User: The target is a MobA-like NTP transferase domain-containing protein from Bacteroidota.

Target sequence: MQATTTLKVEKNAHTCILMKWGVMILAAGEASRMGKAKMLLPFKKTTILAHLIEEIISVEPNIVQLVTGYYHDLIQAQINTDKVNIIQNQDYKLGMSSSITVGLTAMLKACPGLDVLVIVVSDQPFLNRAILLNLLNKQIQTTKGIIASTYNGVMGTPVLLSSAYFTHLCNLTGDKGARVILQQFPADIATIDFELGALDIDTKEDYEQLCKKLNEEDVD

Starting minibinder sequence: QYSLTYASLSDPIRDLLDDQLEFFFGDDDEDDDEELRAAVIANSAMQIAYARYGLPIGELPDDFTFEDEDGNVYTAEDFAGFTIENFQALMAN

Modelled complex:
Amino acid sequence: MQATTTLKVEKNAHTCILMKWGVMILAAGEASRMGKAKMLLPFKKTTILAHLIEEIISVEPNIVQLVTGYYHDLIQAQINTDKVNIIQNQDYKLGMSSSITVGLTAMLKACPGLDVLVIVVSDQPFLNRAILLNLLNKQIQTTKGIIASTYNGVMGTPVLLSSAYFTHLCNLTGDKGARVILQQFPADIATIDFELGALDIDTKEDYEQLCKKLNEEDVD
Amino acid sequence: QYSLTYASLSDPIRDLLDDQLEFFFGDDDEDDDEELRAAVIANSAMQIAYARYGLPIGELPDDFTFEDEDGNVYTAEDFAGFTIENFQALMAN
Repeated sequence: MQATTTLKVEKNAHTCILMKWGVMILAAGEASRMGKAKMLLPFKKTTILAHLIEEIISVEPNIVQLVTGYYHDLIQAQINTDKVNIIQNQDYKLGMSSSITVGLTAMLKACPGLDVLVIVVSDQPFLNRAILLNLLNKQIQTTKGIIASTYNGVMGTPVLLSSAYFTHLCNLTGDKGARVILQQFPADIATIDFELGALDIDTKEDYEQLCKKLNEEDVD
Repeated sequence: QYSLTYASLSDPIRDLLDDQLEFFFGDDDEDDDEELRAAVIANSAMQIAYARYGLPIGELPDDFTFEDEDGNVYTAEDFAGFTIENFQALMAN
């Protein structure tokens, strides 16, 4: 049988992950409810969060875990797929560490033997399947336990972590995220470039620039 | 009857509407920009209808109404021309 004779987008042609991997989406919001629903701003045909979920599903991870908080009911009502597990972190006010712990605990229960975790945040609108594939390919190339994204001279999300780091994630406290792990284990880190990961939508003007960029690319 | 008022919204839904209005209008007096205000209200109302009734965005019943904090009443006809793409095009210019 012929592989393909048409130009299909090879969704995962260069990735050979033989391990179980999952994506955790942190969408519990900030500690304050004032102006922190940026993930629910209109984006493409839905919201920033809904679009991000579609990008993640397109890479076909073994498990996708969405961690919600204050906006749980609004977010859950908008998710019309069985490809995303949703858990509400009722302790979201304790900080990002509590959301990571709640999410990872749920993922390990649903997918025992999870080997690799990718943590994403819900307010990086330009995260796409190409960036996620870059994380996976870099891990394969380097066999490092941590693959971080770089932007603005810093390392951050999305970040890929091997299961060797799951206990360290569960020991985080306060508003600390995976960045603490990056500081503790520099010898086991490789990076990918994600310049648009630094984009923050704090103002109407930021959102206007996002919309101008989308109009320039809406035929793609 | 699908009738919603600002006072009847749950705290997260009310905060979403307030956050979006504050995000697009802030403290300035842009009362002249009725097209943008209507678009922000339409987007919020559709998210509210989505959450409250499980309706897809853009599929509001003919008898849907929403009363905002100021007492302005919006009907399904007021939202009939709204799409997210039109909203994005408005914001791009």

Expert: Every structure and effect described here comes from computational prediction, not from measurement.

User: Does binding rise after the binder mutation F24K?

Expert: No, it is predicted to fall sharply. Phe24, in the binder's first helix, rests against the target's Leu41 and Tyr207. The lysine design has no reliable modelled complex, so its contacts are unknown, but a charged side chain probably suits this hydrophobic patch poorly. The starting sequence remains the working design.

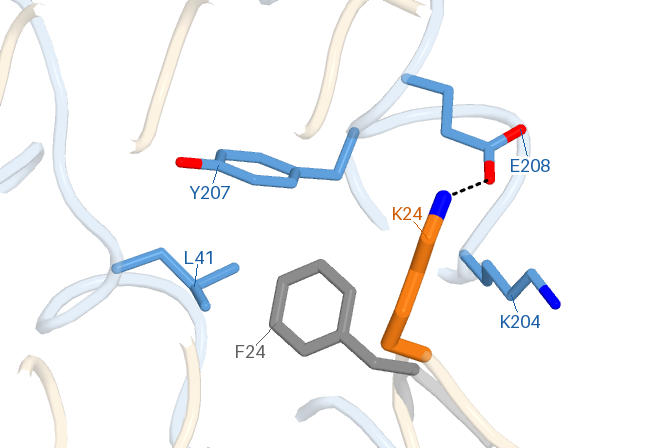
F24K near the target's Leu41, Lys204 and Tyr207, with the old side chain gray, the new one orange and target residues blue. In every panel, a dashed line is a polar contact in that particular model; a bond that most other predictions lack is treated as absent in the text.

User: Can the F87I variant out-bind the working design?

Expert: No, it ties in the prediction, so Phe87 stays. In the third helix, this ring touches the target's Pro42 and Tyr207, whereas isoleucine reaches only Pro42. The binder's Met91 also loses contacts while its first helix gains some, and these shifts may cancel out.

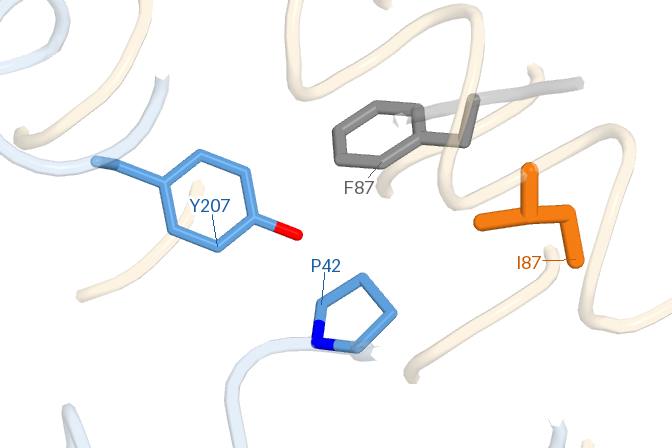
F87I beside the target's Pro42 and Tyr207.

User: Which direction does binding move with D11W?

Expert: Downward, by prediction, so Asp11 is kept. This first-helix residue only grazes the target's Tyr70, and the tryptophan design cannot be placed on the target with confidence. The contacts do not explain the decline.

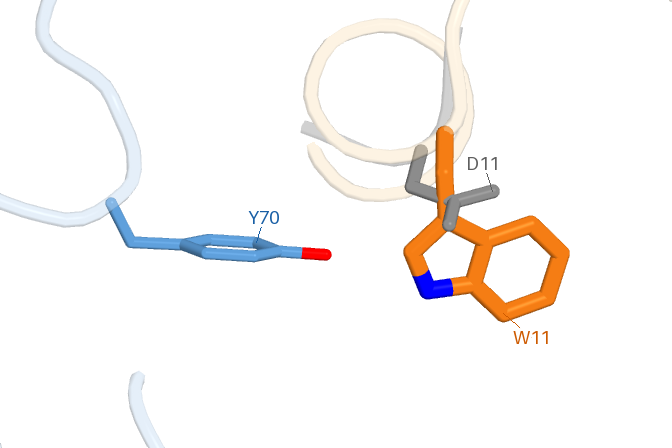
D11W beside the target's Tyr70.

User: Determine whether binding rises after Y50Q.

Expert: No, predicted binding stays flat. Tyr50, in the binder's second helix, brushes the target's Ala77 and Gln78. Glutamine hydrogen-bonds to the Ala77 backbone and lies against Gln78, but the binder's Gln20 loses its hydrogen bond to the target's Leu40 backbone. The trade appears even, and Tyr50 stays.

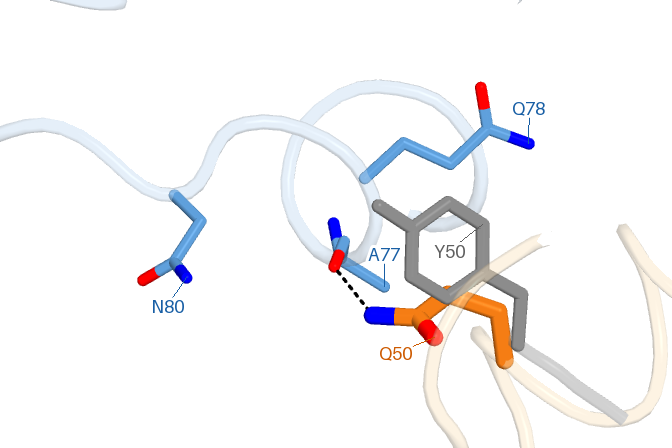
Y50Q with the target's Ala77, Gln78 and Asn80.

User: Can M91F beat the working design?

Expert: No, the two are predicted to tie. The binder's third-helix Met91 lies along the target's Lys204, Tyr207, Glu208 and Cys211. Phenylalanine keeps all but Lys204, while the binder's Ala92 loses its contacts and Gln20 its hydrogen bond. Either hydrophobic side chain seems acceptable, and methionine is retained.

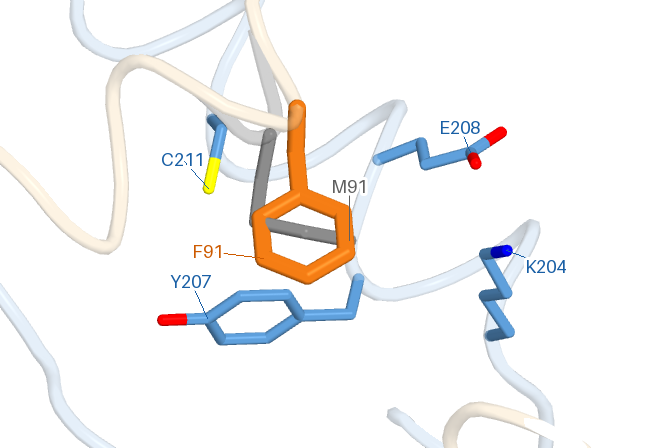
M91F with the target's Lys204, Tyr207, Glu208 and Cys211.

User: Which way does binding move with Q88M?

Expert: Upward, according to the prediction. Gln88, in the binder's third helix, touches the target's Phe43, Lys44 and Cys211 and hydrogen-bonds to the Lys44 backbone. Methionine gives up that bond, keeps those neighbors and reaches the target's Leu214, while the binder's Glu85 meets the target's Lys45. A flexible, nonpolar chain probably fits this largely hydrophobic site better than an amide. Q88M joins the working design.

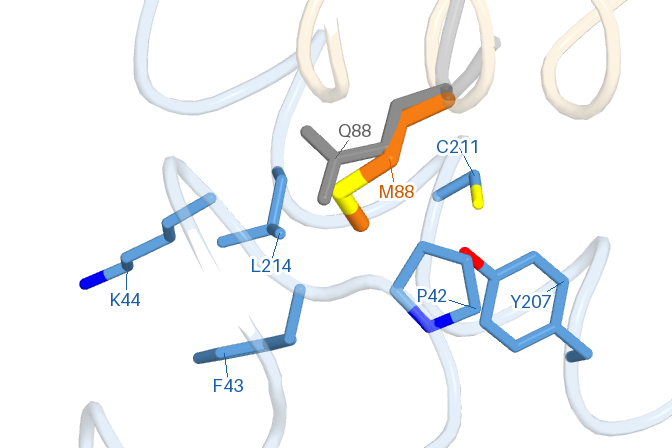
Q88M among the target's Phe43, Lys44, Cys211 and Leu214.

User: Does binding rise after Y50L?

Expert: No, it is predicted to hold level. The binder's Tyr50 now rests against the target's Ala77 and Gln78, and leucine does the same, though the binder's Met88 slips off the target's Leu214. With glutamine also neutral, this position looks tolerant. The working design is unchanged.

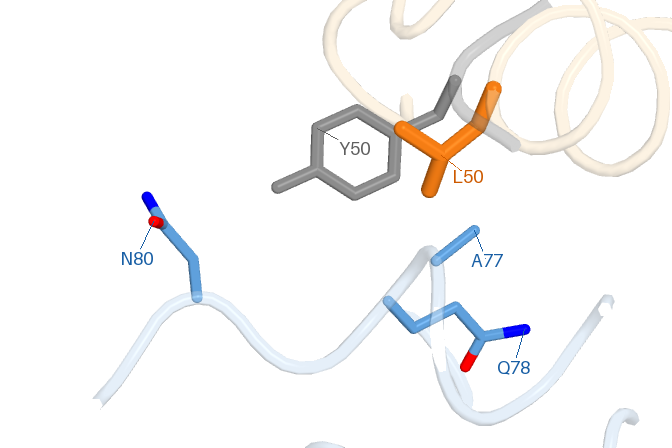
Y50L with the target's Ala77, Gln78 and Asn80.

User: Can the A92W variant out-bind the working design?

Expert: No, its predicted binding falls short. Ala92, near the binder's C-terminus, sits against the target's Cys211 and Lys212. Tryptophan touches the target's Glu208 and Lys212 instead. The first helix gains contacts, but those that came with Q88M disappear. The bulky ring may push the third helix out of place, and alanine stays.

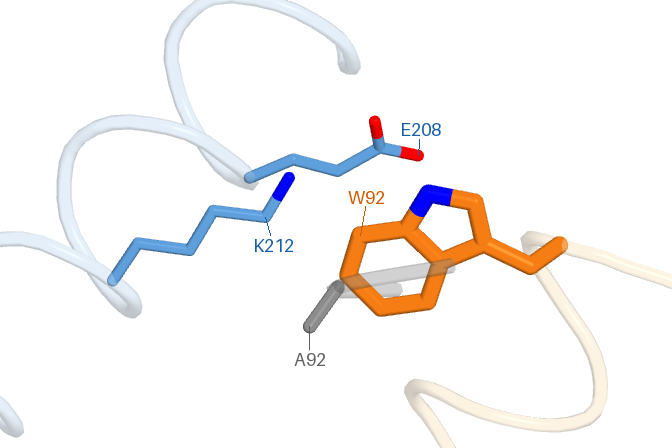
A92W by the target's Glu208 and Lys212, with the old binder superimposed on the new pose.

User: In which direction does D15G take binding?

Expert: Downward, as modelled. The binder's first-helix Asp15 both leans on the target's Tyr70 and hydrogen-bonds to it. Glycine loses these interactions, and its new backbone hydrogen bond to the target's Tyr71 apparently does not compensate. Glycine also tends to destabilize helices. The mutation is dropped.

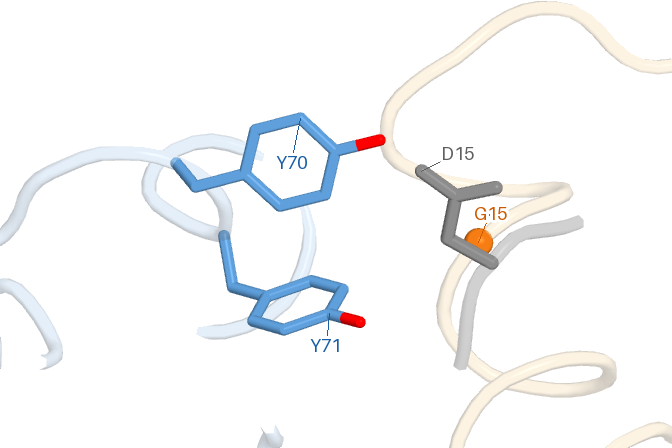
D15G beside the target's Tyr70 and Tyr71.

User: Determine whether binding rises after D15R.

Expert: No, predicted binding falls again. Arginine touches the target's Tyr70 and Ala31 but lacks aspartate's hydrogen bond, and the binder's Gln20 and Ile84 lose interactions too. Both replacements forfeit the bond to the target's Tyr70, which suggests that it matters more than contact alone. The binder keeps Asp15.

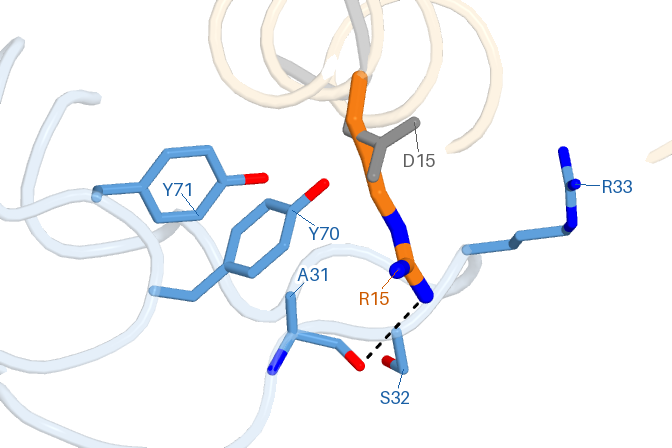
D15R near the target's Ala31, Arg33, Tyr70 and Tyr71.

User: Can I84D outdo the working design?

Expert: No, it is predicted to fall short and is set aside. The binder's third-helix Ile84 lies along the target loop from Pro42 to Lys45. Aspartate hydrogen-bonds to that loop's backbone at Lys44 and Lys45 but leaves Pro42 and Phe43, and the binder's Met88 and Met91 lose some packing. The new bonds may not repay that loss and the cost of stripping water from a charge.

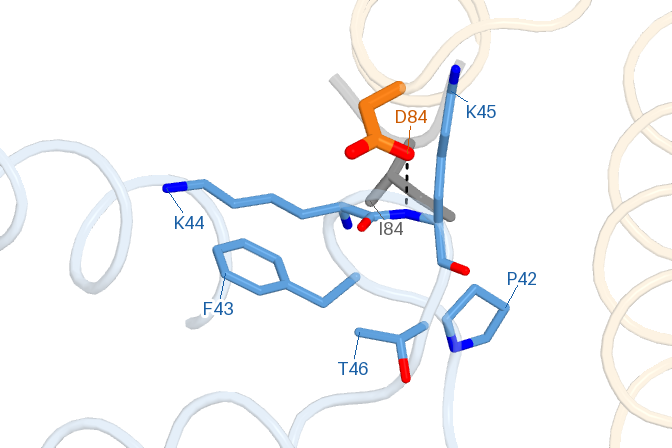
I84D against the target loop from Pro42 to Thr46.

User: Which direction does binding move with M88A?

Expert: Downward, in the prediction. Where methionine reaches the target's Phe43, Lys44, Cys211 and Leu214, alanine touches only Phe43. Taken with the glutamine comparison, this suggests that the site rewards length and hydrophobicity together. Met88 stays in the working design.

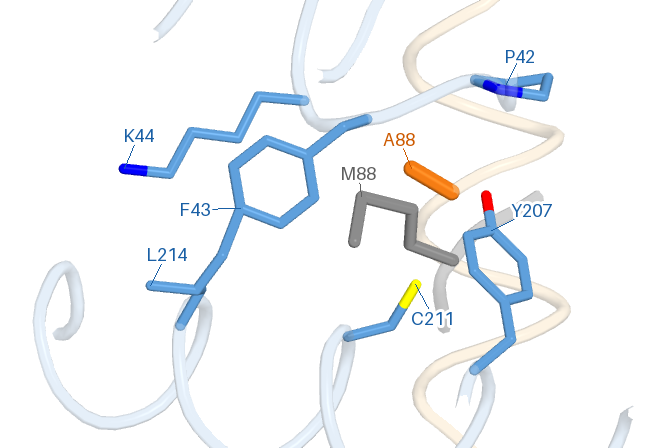
M88A among the target's Phe43, Lys44, Cys211 and Leu214.

User: Does binding rise after L16F?

Expert: Yes, it is predicted to rise. The binder's first-helix Leu16 contacts the target's Leu40 and Leu74, and phenylalanine extends this to Ala37 and Tyr71. The larger ring probably fills the hydrophobic patch more fully. Among other shifts, the binder's Asp19 gains a hydrogen bond to the target's Ala37 backbone, while the binder's Gln20 loses its own. L16F is carried forward with Q88M.

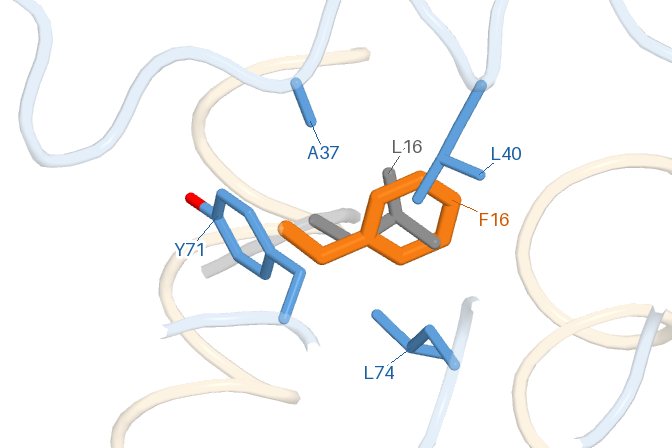
L16F among the target's Ala37, Leu40, Tyr71 and Leu74.

User: Can the I84P variant out-bind the working design?

Expert: Yes, the prediction says it can. The binder's Ile84 now touches the target's Pro42 and Lys45, whereas proline meets Lys45 and Thr46. Next door, the binder's Glu85 settles against the target's Lys44 and Lys45, with a backbone-to-backbone hydrogen bond to Lys44. Proline's rigidity may hold this stretch in a shape that suits the loop, without aspartate's charge. I84P enters the working design.

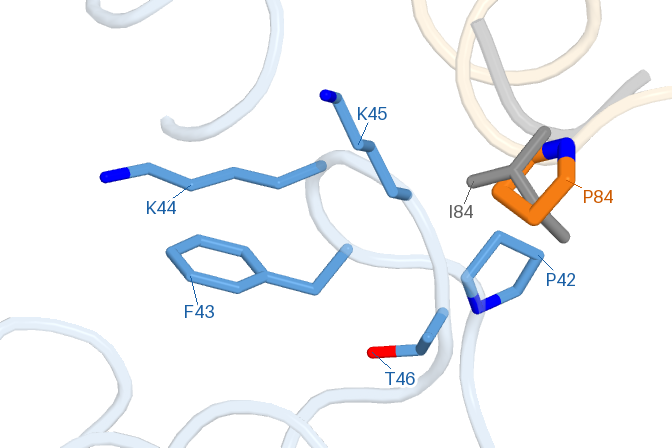
I84P against the target loop from Pro42 to Thr46.

User: Which way does binding move with F16H?

Expert: Downward, by prediction, so Phe16 stays. Histidine keeps phenylalanine's contacts with the target's Leu40, Tyr71 and Leu74 but misses Ala37, as leucine does. The binder's Gln47 also loses a hydrogen bond to the target's Gln78. A smaller, more polar ring probably covers this patch less well.

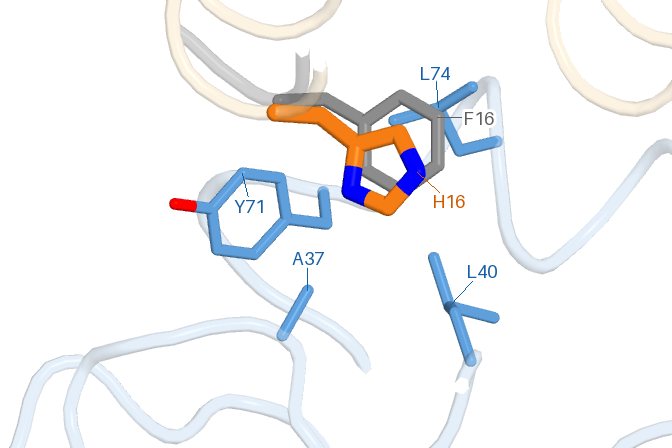
F16H among the target's Ala37, Leu40, Tyr71 and Leu74.

User: Which design is best overall?

Expert: The one combining L16F, I84P and Q88M, which is predicted to bind far better than the start.

Final sequence: QYSLTYASLSDPIRDFLDDQLEFFFGDDDEDDDEELRAAVIANSAMQIAYARYGLPIGELPDDFTFEDEDGNVYTAEDFAGFTPENFMALMAN

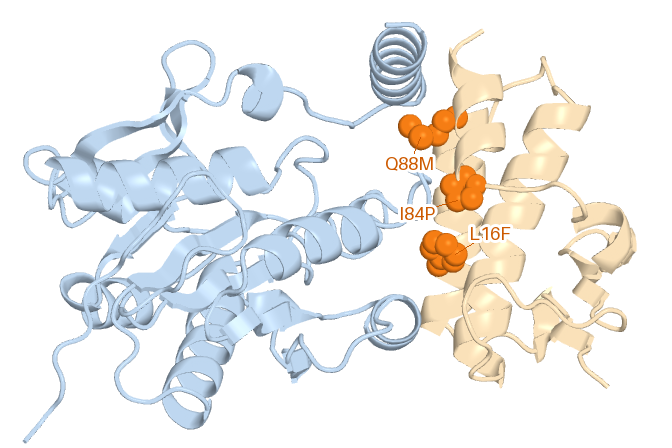
The final complex, with the target pale blue, the binder pale orange and side chains that differ from the start as orange spheres.

User: What does this target want from a binder?

Expert: The predictions favor well-fitted hydrophobic side chains, supported by particular hydrogen bonds. On the binder's first helix, that means a large nonpolar ring at 16 for the target's Ala37, Leu40, Tyr71 and Leu74, phenylalanine at 24 for its Leu41 and Tyr207, and aspartate at 15 to bond with its Tyr70. The binder's Phe23 and Gln47 also sit in the interface, though no mutation tests them.

On the third helix, the predictions favor a long nonpolar chain at 88, reaching the target's Phe43, Cys211 and Leu214, along with proline at 84 and a small residue at 92. Binder positions 87 and 91 tolerate the hydrophobic swaps tried, and 50 accepts glutamine or leucine, all without gain.

The changes to avoid, by these predictions, are lysine at 24 above all, then aspartate at 84, tryptophan at 11 or 92, glycine or arginine at 15, and smaller or more polar side chains at 16 and 88.